Shaping an antibody against a cyanobacterial DUF4160 protein

The target is a DUF4160 domain-containing protein from Cyanophyceae, possibly just one domain of it. The site combines a strand and its adjoining loop with a helical surface rich in charged side chains.

Target sequence: MPTILYIRGWRLFFYSNEGTEPIHIHAQKAEKDCKYWLNVASYEIQEAYSYNMSGKDTREVRKIILQNFDDIVEEWERVFGGQ

Starting antibody Fv: VH: QVQLVQSGAEVKKPGSSVKVSCKASGGTFDGYIVGWVRQAPGQGLEWVGSVLPDLDMTNYARKFQGRVTITADKSSNIAYMELTSLRFEDTAVYYCARSAARIFSPPPPPSLSDMDVWGQGTTVTVSS VL: QSALTQPPSASGSPGQSVTISCTGTYNKFGFKRNVSWYQQHAGKVPKLMIFENSKRPSGVPDRFSGSKSGNTASLTVSGLQAEDEADYYCSSLSGSPLNKVFGGGTKLTVL

Structure prediction before any mutation:
């Protein structure tokens, strides 16, 4: 599981077996866990699921993903783009 | 239905600051991106910066970093752009604009890239 | 880092078609982002004419059309009318949904 970013206690990463799915990102902090789909053309994200996430946690993670959107896309393409 | 109404024209001296307001009437900034775009006389459109109030998230164009502050107050539906250390080349019309779609709406919005509602513009003149 | 290049001017006669190009020089992802087009008459606020590369907002005539291929977006104005004389700007996002880029603008003259 390559870690893409570690910001304010959030670990952003991909699972190695999910490269055939649409582009997305996982985020974890302690027992908190979520997954977001990325729409590259529109710079939009959509929650796939969340676990143990408060409203504050959700806002923080969404901000981190949006601020690092292009880096996440770049890393996805680096890791899975040869498949 | 939504209208963006900006504060009136300003005449400022070099080295001073200006703060332009933008109020949403008949609508809201809640869930939307608010952008600021300027246009110097005879020149093209230039992005200054944007804010997403829901996430307290801002981005500024590189040339304005350190001199611009963009904020929004969701409760009053007023956004602000403050530009400090004014120069003669900051003379321009400053527009606020709101994104066409709400972020995180169920179902997900189709696009946030487009500004379809614009304020009337605020002329800022920097002269000695 | 990102730039959108437009020709500074374009012209056509009434009834003809004109195409304005917008070429992107983005990061290594190329020009994958949606492009929008704005029309601005002298002394007026900009008006959104095309979004998501080719879609028209309500109230925009279908003689305005957009397309994108590779690193180039195009705005085509068919059946030119005198009122189409304006400045046209392409725009896109780069890096985040809050980082907007405008092209330098194209002055369209109706001859």
């Amino acid at each position: 599981m390559p870690t893409i970013l570690y910001i304010r206690g959030w670990r952003l990463f991909f699972y190695s077996n999910e490269g055939t799915e649409p582009i997305h990102i996982h985020a974890q902090k302690a027992e908190k866990d979520c997954k977001y789909w990325l729409n590259v053309a529109s710079y939009e994200i959509q929650e796939a699921y969340s676990y143990n996430m408060s409203g504050k946690d959700t806002r923080e993670v969404r901000k981190i993903i949006l601020q690092n959107f292009d880096d996440i896309v770049e890393e996805w393409e680096r890791v899975f783009g040869g498949q | 239905q939504v209208q963006l109404v900006q504060s009136g024209a300003e005449v400022k001296k070099p080295g001073s600051s200006v703060k332009v307001s933008c109020k949403a009437s008949g609508g809201t900034f809640d869930g939307y991106i608010v952008g600021w775009v300027r246009q110097a006389p005879g020149q093209g459109l230039e992005w200054v910066g944007s804010v997403l109030p829901d996430l307290d998230m801002t981005n500024y164009a590189r040339k304005f970093q350190g001199r611009v502050t963009i904020t929004a107050d969701k409760s009053s539906n007023i956004a602000y752009m403050e530009l400090t250390s004014l120069r003669f080349e900051d003379t321009a019309v400053y527009y606020c604009a709101r994104s066409a779609a709400r972020i995180f709406s169920p179902p997900p919005p189709p696009s946030l890239s487009d500004m379809d509602v614009w304020g009337q513009g605020t002329t800022v003149t920097v002269s000695s | 880092q990102s730039a959108l290049t437009q020709p500074p001017s374009a012209s056509g006669s009434p009834g003809q078609s004109v195409t304005i190009s917008c070429t992107g020089t983005y990061n290594k992802f190329g020009f994958k982002r949606n492009v929008s087009w704005y029309q601005q008459h002298a002394g007026k606020v900009p008006k959104l004419m095309i979004f998501e590369n080719s879609k028209r907002p309500s109230g925009v005539p279908d003689r305005f059309s957009g397309s994108k291929s590779g690193n180039t977006a195009s705005l085509t104005v068919s059946g030119l009318q005198a009122e189409d004389e304006a400045d046209y700007y392409c725009s896109s996002l780069s890096g985040s949904p809050l980082n907007k880029v405008f092209g330098g603008g194209t002055k369209l003259t109706v001859l």

Numbering runs sequentially along each chain. The target's loop and strand span V40 to Q46, and its helical surface runs from R59 to E77. Every structure and binding effect here comes from calculation, not experiment. Each mutant is built on, and compared with, the best design so far, called the incumbent.

Which is predicted to bind more strongly, the start or light-chain F29M+P97S? F29, in CDR-L1, rests on target D70, V73 and E74, and P97, in CDR-L3, on Y43 and L66. The start is predicted to be far stronger. The mutant cannot be placed reliably, though trading two rings for a flexible and a small polar side chain may cost packing.

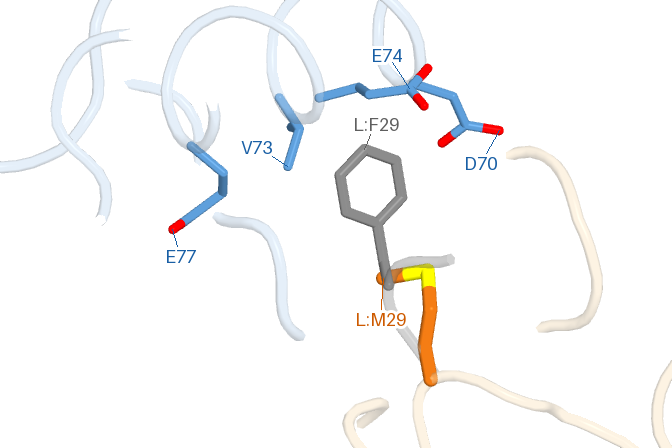
Light-chain F29M near target D70, V73, E74 and E77, with the old side chain gray, the new one orange and target residues blue. Throughout, dashed lines are the polar contacts of just the one model drawn; the text follows the consensus of the predictions, so the two can differ.

Would heavy-chain S111Y + light-chain K100R be expected to hold the target more firmly? S111, in CDR-H3, makes a backbone hydrogen bond with target E44, while K100 has no lasting contact. Yes, the predicted hold is firmer, and this becomes the incumbent. Y111 only grazes E44 and R100 stays clear, so the contacts do not explain the gain.

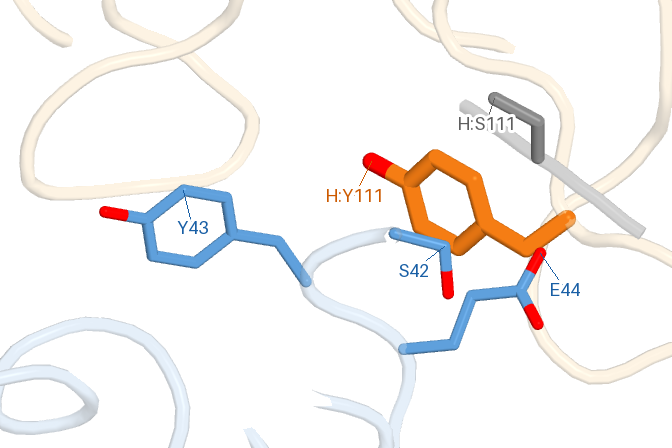
Heavy-chain S111Y near target S42, Y43 and E44.

Would light-chain S94E help or hurt? This CDR-L3 serine just brushes target Y43. The change is predicted to help, and is kept. E94 touches no more than serine did, but light-chain S96 gains a backbone hydrogen bond with Y43, suggesting an indirect effect on loop shape.

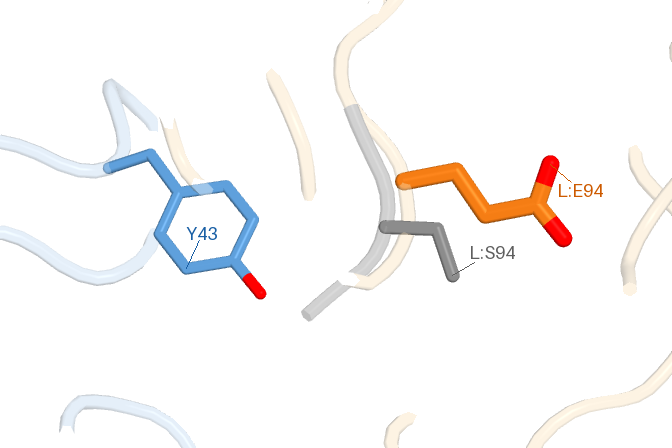
Light-chain S94E near target Y43.

How does light-chain N34Y+P97I rank against the incumbent? N34 lies against target A41, their backbones hydrogen-bonded, and P97 touches Y43 and L66. The mutant appears stronger in the model and takes over. Y34 keeps the backbone bond and also covers S42, while I97 contacts Y43 and E44. Heavy-chain R102 gains a salt bridge and backbone bond with E44, as heavy-chain packing against target I45, K63 and Q67 thins. Fuller coverage of the loop and strand may be responsible, but neither change can be credited alone.

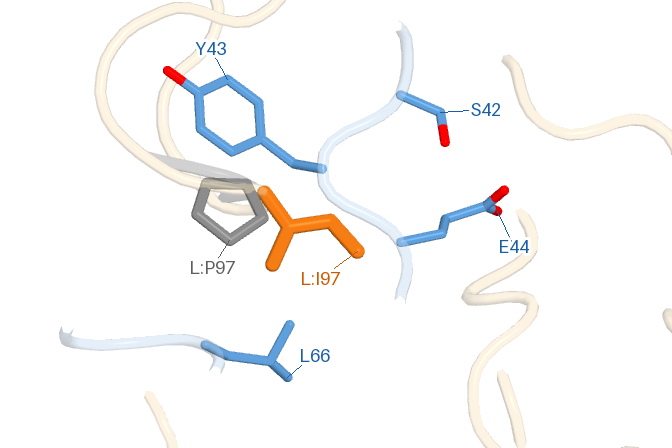
Light-chain P97I near target S42, Y43, E44 and L66.

Would light-chain L93H+E94Y tighten the modelled grip? L93 leans on target Y43, which E94 skims. No, the computed grip is weaker. Both contacts persist, leaving the cause unclear; polar histidine may suit the tyrosine ring less well than leucine.

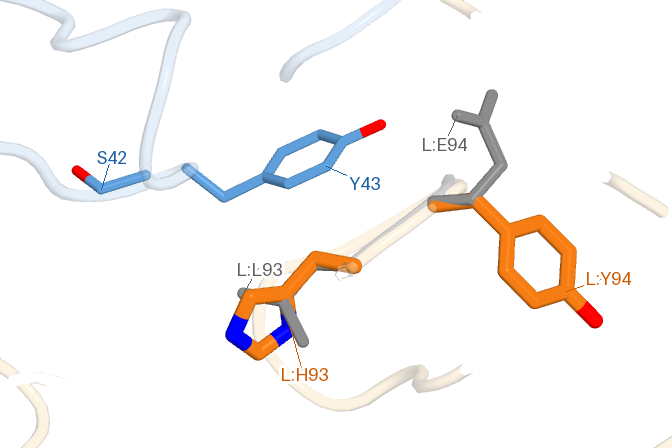
Light-chain L93H+E94Y near target S42 and Y43.

Would heavy-chain S99A+L112I help or hurt? Neither CDR-H3 residue consistently touches the target in the incumbent. Predicted binding hardly moves, so the incumbent stays. These mild replacements also make no contact, and new hydrogen bonds from heavy-chain L55 to target K63 and heavy-chain Y111 to E44 bring no evident benefit.

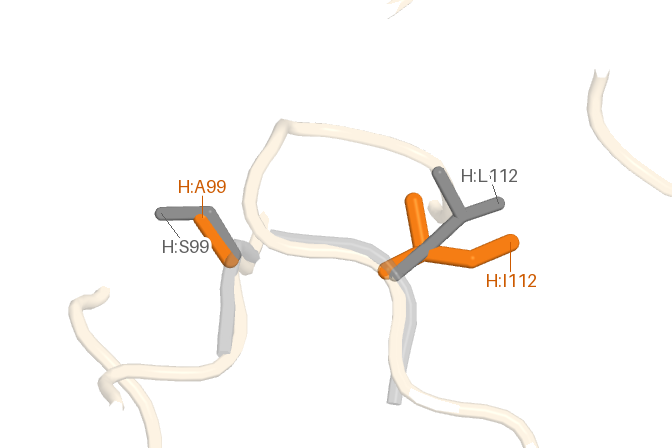
Heavy-chain S99A+L112I, with no target residue close enough to draw.

Which is computed to be stronger, the incumbent or heavy-chain Y111S + light-chain G30A? Both old residues are now free of lasting target contact. The two designs look equivalent in the model. The replacements make no contact either, and the harmless return to serine suggests that Y111 is not essential here.

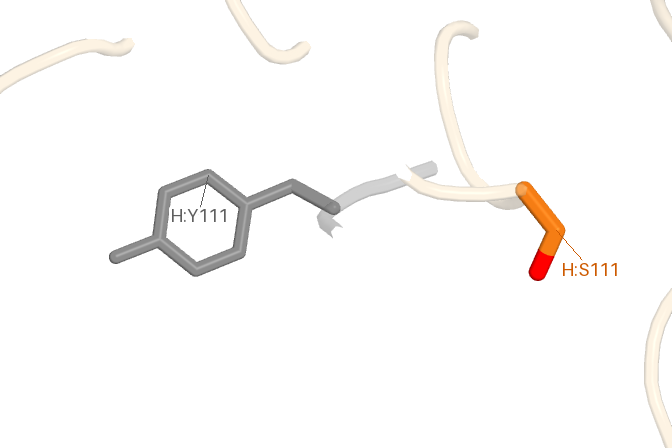
Heavy-chain Y111S, with the old binder laid onto the new pose and no target residue close enough to draw.

Would light-chain K28R+S96P be expected to hold on more firmly? K28 forms a salt bridge with target E74, and S96, in CDR-L3, now only grazes Y43. No, the predicted hold is far weaker. R28 bridges both D71 and E74, and P96 skims Y43 and D70, but E44 loses its backbone bond with heavy-chain R102 and its packing with light-chain I97. Proline may distort CDR-L3, although arginine could share the blame.

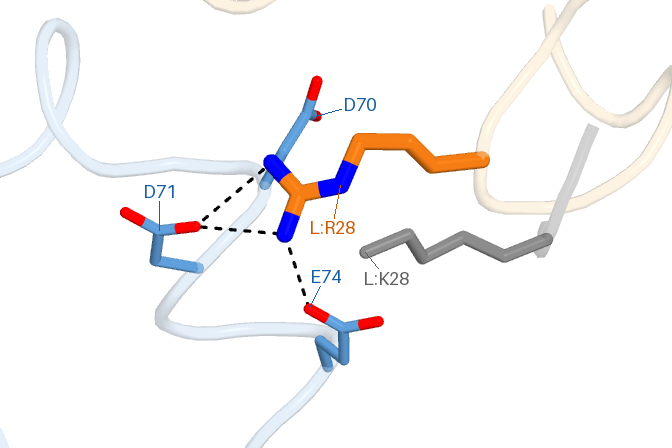
Light-chain K28R near target D70, D71 and E74.

Would heavy-chain D56E + light-chain S96R help or hurt? D56, in CDR-H2, makes a backbone hydrogen bond with target K63, and S96 brushes Y43. The pair is predicted to hurt badly. E56 keeps the bond, while R96 edges toward L66 and Q67 and heavy-chain R102 loses E44. A long side chain at 96 may crowd the interface.

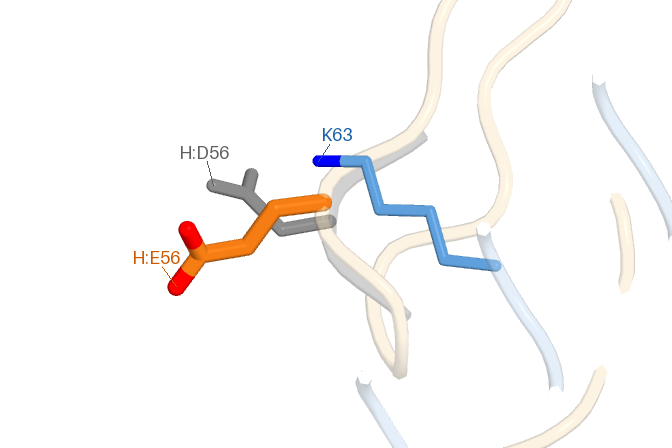
Heavy-chain D56E near target K63.

How does heavy-chain P107K compare with the incumbent? This CDR-H3 proline lightly touches target Q46. The two designs' predicted strengths are about equal. Lysine finds no lasting partner, so the position probably contributes little.

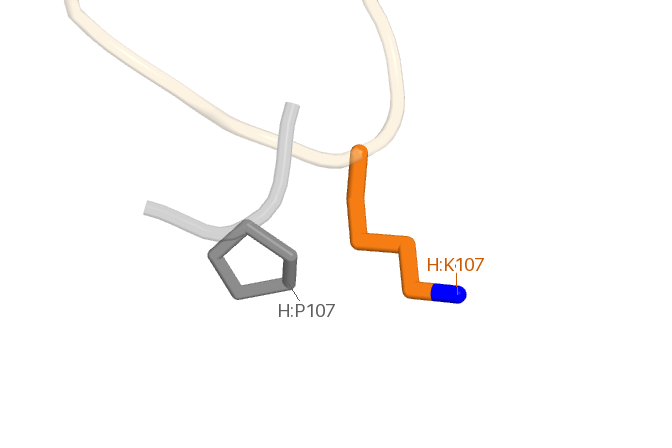
Heavy-chain P107K, with the old binder laid onto the new pose and no target residue close enough to draw.

Would heavy-chain L55I+P106E give a firmer predicted hold? L55, in CDR-H2, rests against target R59 and R62, and P106 skims Q46. No, the modelled hold is about as before. I55 adds K63, E106 settles against Q46, and heavy-chain M57 and F104 gain packing, but heavy-chain R102 lets go of E44. Gains and losses may cancel.

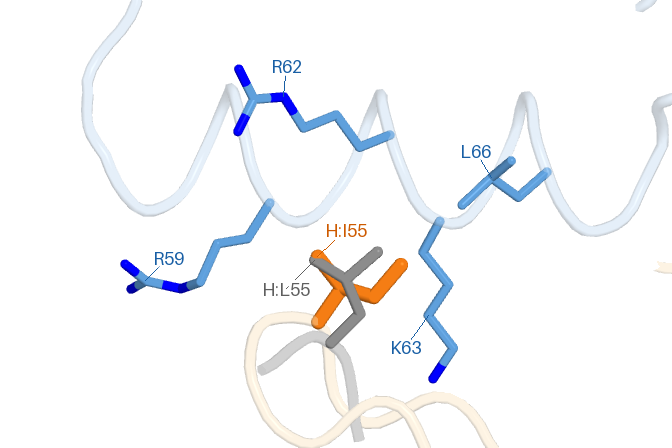
Heavy-chain L55I near target R59, R62, K63 and L66.

Would heavy-chain P108R help or hurt? P108 touched target Q46 at the start but has no regular contact in the incumbent. Neither, by the prediction. Arginine does not engage the target either, which probably explains the tolerance.

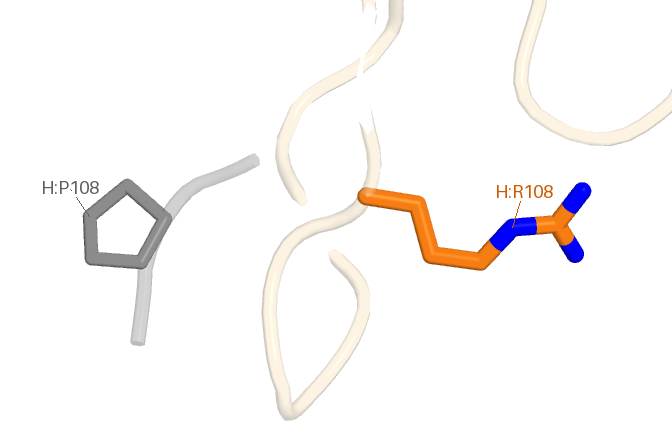
Heavy-chain P108R, with the old binder laid onto the new pose and no target residue close enough to draw.

Which is expected to bind more strongly, the incumbent or light-chain R33F? This CDR-L1 arginine lies against target Y43, hydrogen-bonds to it and to the V40 backbone, and forms a salt bridge with D70. The incumbent is predicted to be stronger. Phenylalanine keeps only the Y43 packing, and heavy-chain R102 loses E44. A ring with no charge or hydrogen-bond donors apparently cannot replace arginine's links to loop, strand and helix.

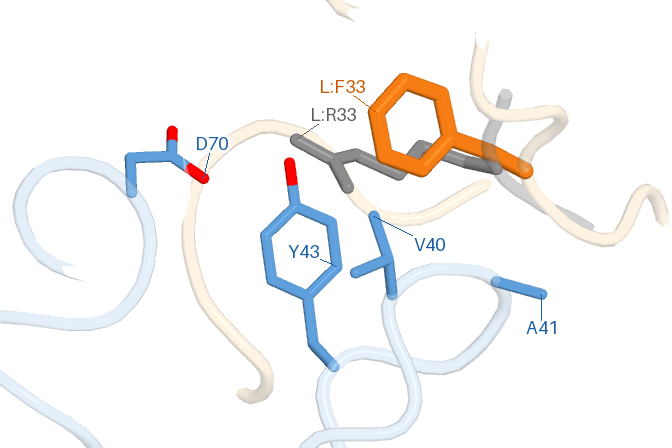
Light-chain R33F near target V40, A41, Y43 and D70.

Would light-chain R33W+G95F give a firmer computed grip? R33 ties together target V40, Y43 and D70, and G95 makes a backbone hydrogen bond with Y43. No, the predicted grip is far weaker, and the model settles on no trustworthy arrangement. Tryptophan cannot form the salt bridge, and phenylalanine may not fit where glycine approaches Y43.

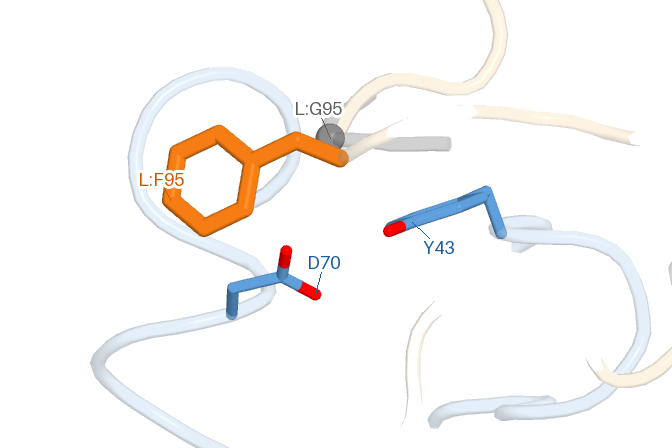
Light-chain G95F near target Y43 and D70, with the mutant laid onto the earlier design's pose.

Would heavy-chain P108S + light-chain S96W help or hurt? P108 stands clear of the target, and S96 grazes Y43. The computed effect is a large loss. S108 makes no contact and W96 reaches Q67, while heavy-chain D56 loses its bond with K63 and light-chain I97 leaves E44. Since position 108 tolerated arginine, the bulky tryptophan is the likelier cause.

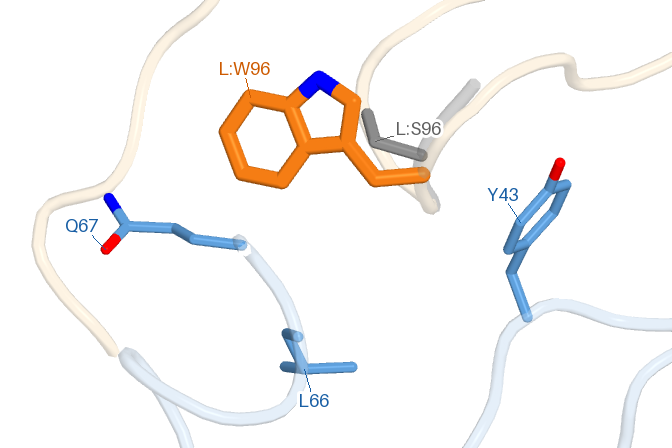
Light-chain S96W near target Y43, L66 and Q67.

How does heavy-chain L55W + light-chain S96Y rank against the incumbent? L55 contacts target R59 and R62, and S96 sits at the edge of Y43. The incumbent is far stronger in the prediction, and the mutant's position is uncertain. Either large ring could crowd the helical surface.

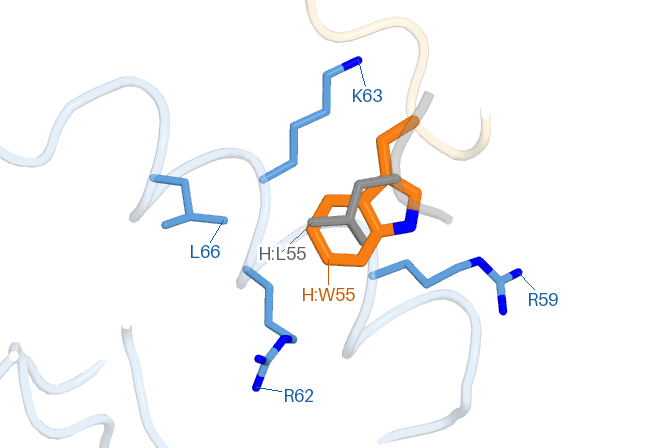
Heavy-chain L55W near target R59, R62, K63 and L66.

Would light-chain Y34D+E94V be expected to hold the target more firmly? Y34 covers target A41 and S42 and bonds to the A41 backbone, while E94 skims Y43. No, it is predicted to hold less firmly. D34 keeps its A41 contacts but loses S42, and V94 still skims Y43. Lost ring coverage may matter, but so may the glutamate, whose introduction helped on its own.

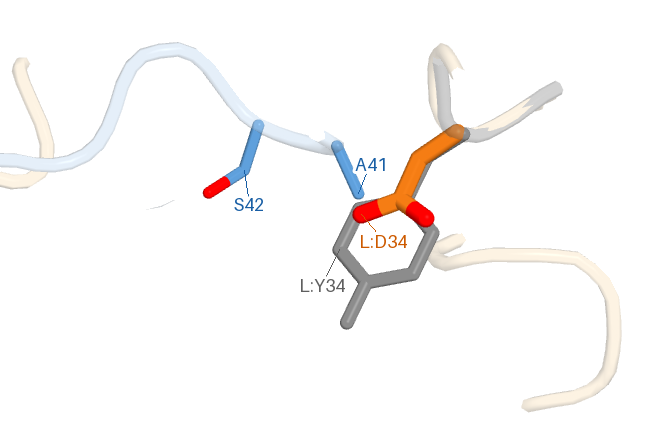
Light-chain Y34D near target A41 and S42.

The best design overall carries heavy-chain S111Y and light-chain N34Y+S94E+P97I+K100R. It is predicted to bind far better than the start, with a confidently modelled interface.

Final sequence: VH: QVQLVQSGAEVKKPGSSVKVSCKASGGTFDGYIVGWVRQAPGQGLEWVGSVLPDLDMTNYARKFQGRVTITADKSSNIAYMELTSLRFEDTAVYYCARSAARIFSPPPPPYLSDMDVWGQGTTVTVSS VL: QSALTQPPSASGSPGQSVTISCTGTYNKFGFKRYVSWYQQHAGKVPKLMIFENSKRPSGVPDRFSGSKSGNTASLTVSGLQAEDEADYYCSSLEGSILNRVFGGGTKLTVL

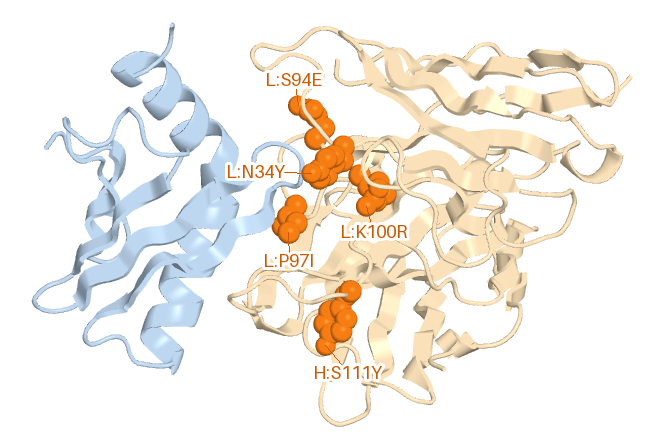
The final complex, with the target pale blue, the binder pale orange and side chains that differ from the start as orange spheres.

What does this target want? The predictions favor a light chain that closely surrounds target Y43. They support arginine at light-chain 33, linking V40, Y43 and D70, and glutamate at 94, which seems to act indirectly. Paired changes also point to light-chain tyrosine at 34 over A41 and S42, nonpolar leucine at 93 and isoleucine at 97 against Y43, and small glycine and serine at 95 and 96.

On the helical surface, the favored design keeps light-chain F29 against target D70, V73 and E74, with a positive residue at light-chain 28 facing E74. The heavy chain supplies an aliphatic side chain at 55 against R59 and R62, a backbone bond from D56 to K63, and nonpolar M57 and F104. Heavy-chain I103 and R102 meet E44, although other contacts seem able to make up for that salt bridge. Heavy-chain positions 107, 108 and 111 look tolerant.

The predictions argue against aromatics at light-chain 33 and against proline or bulky residues at light-chain 96. Every mutant that replaces S96 is modelled as far weaker, though each also carries a second change.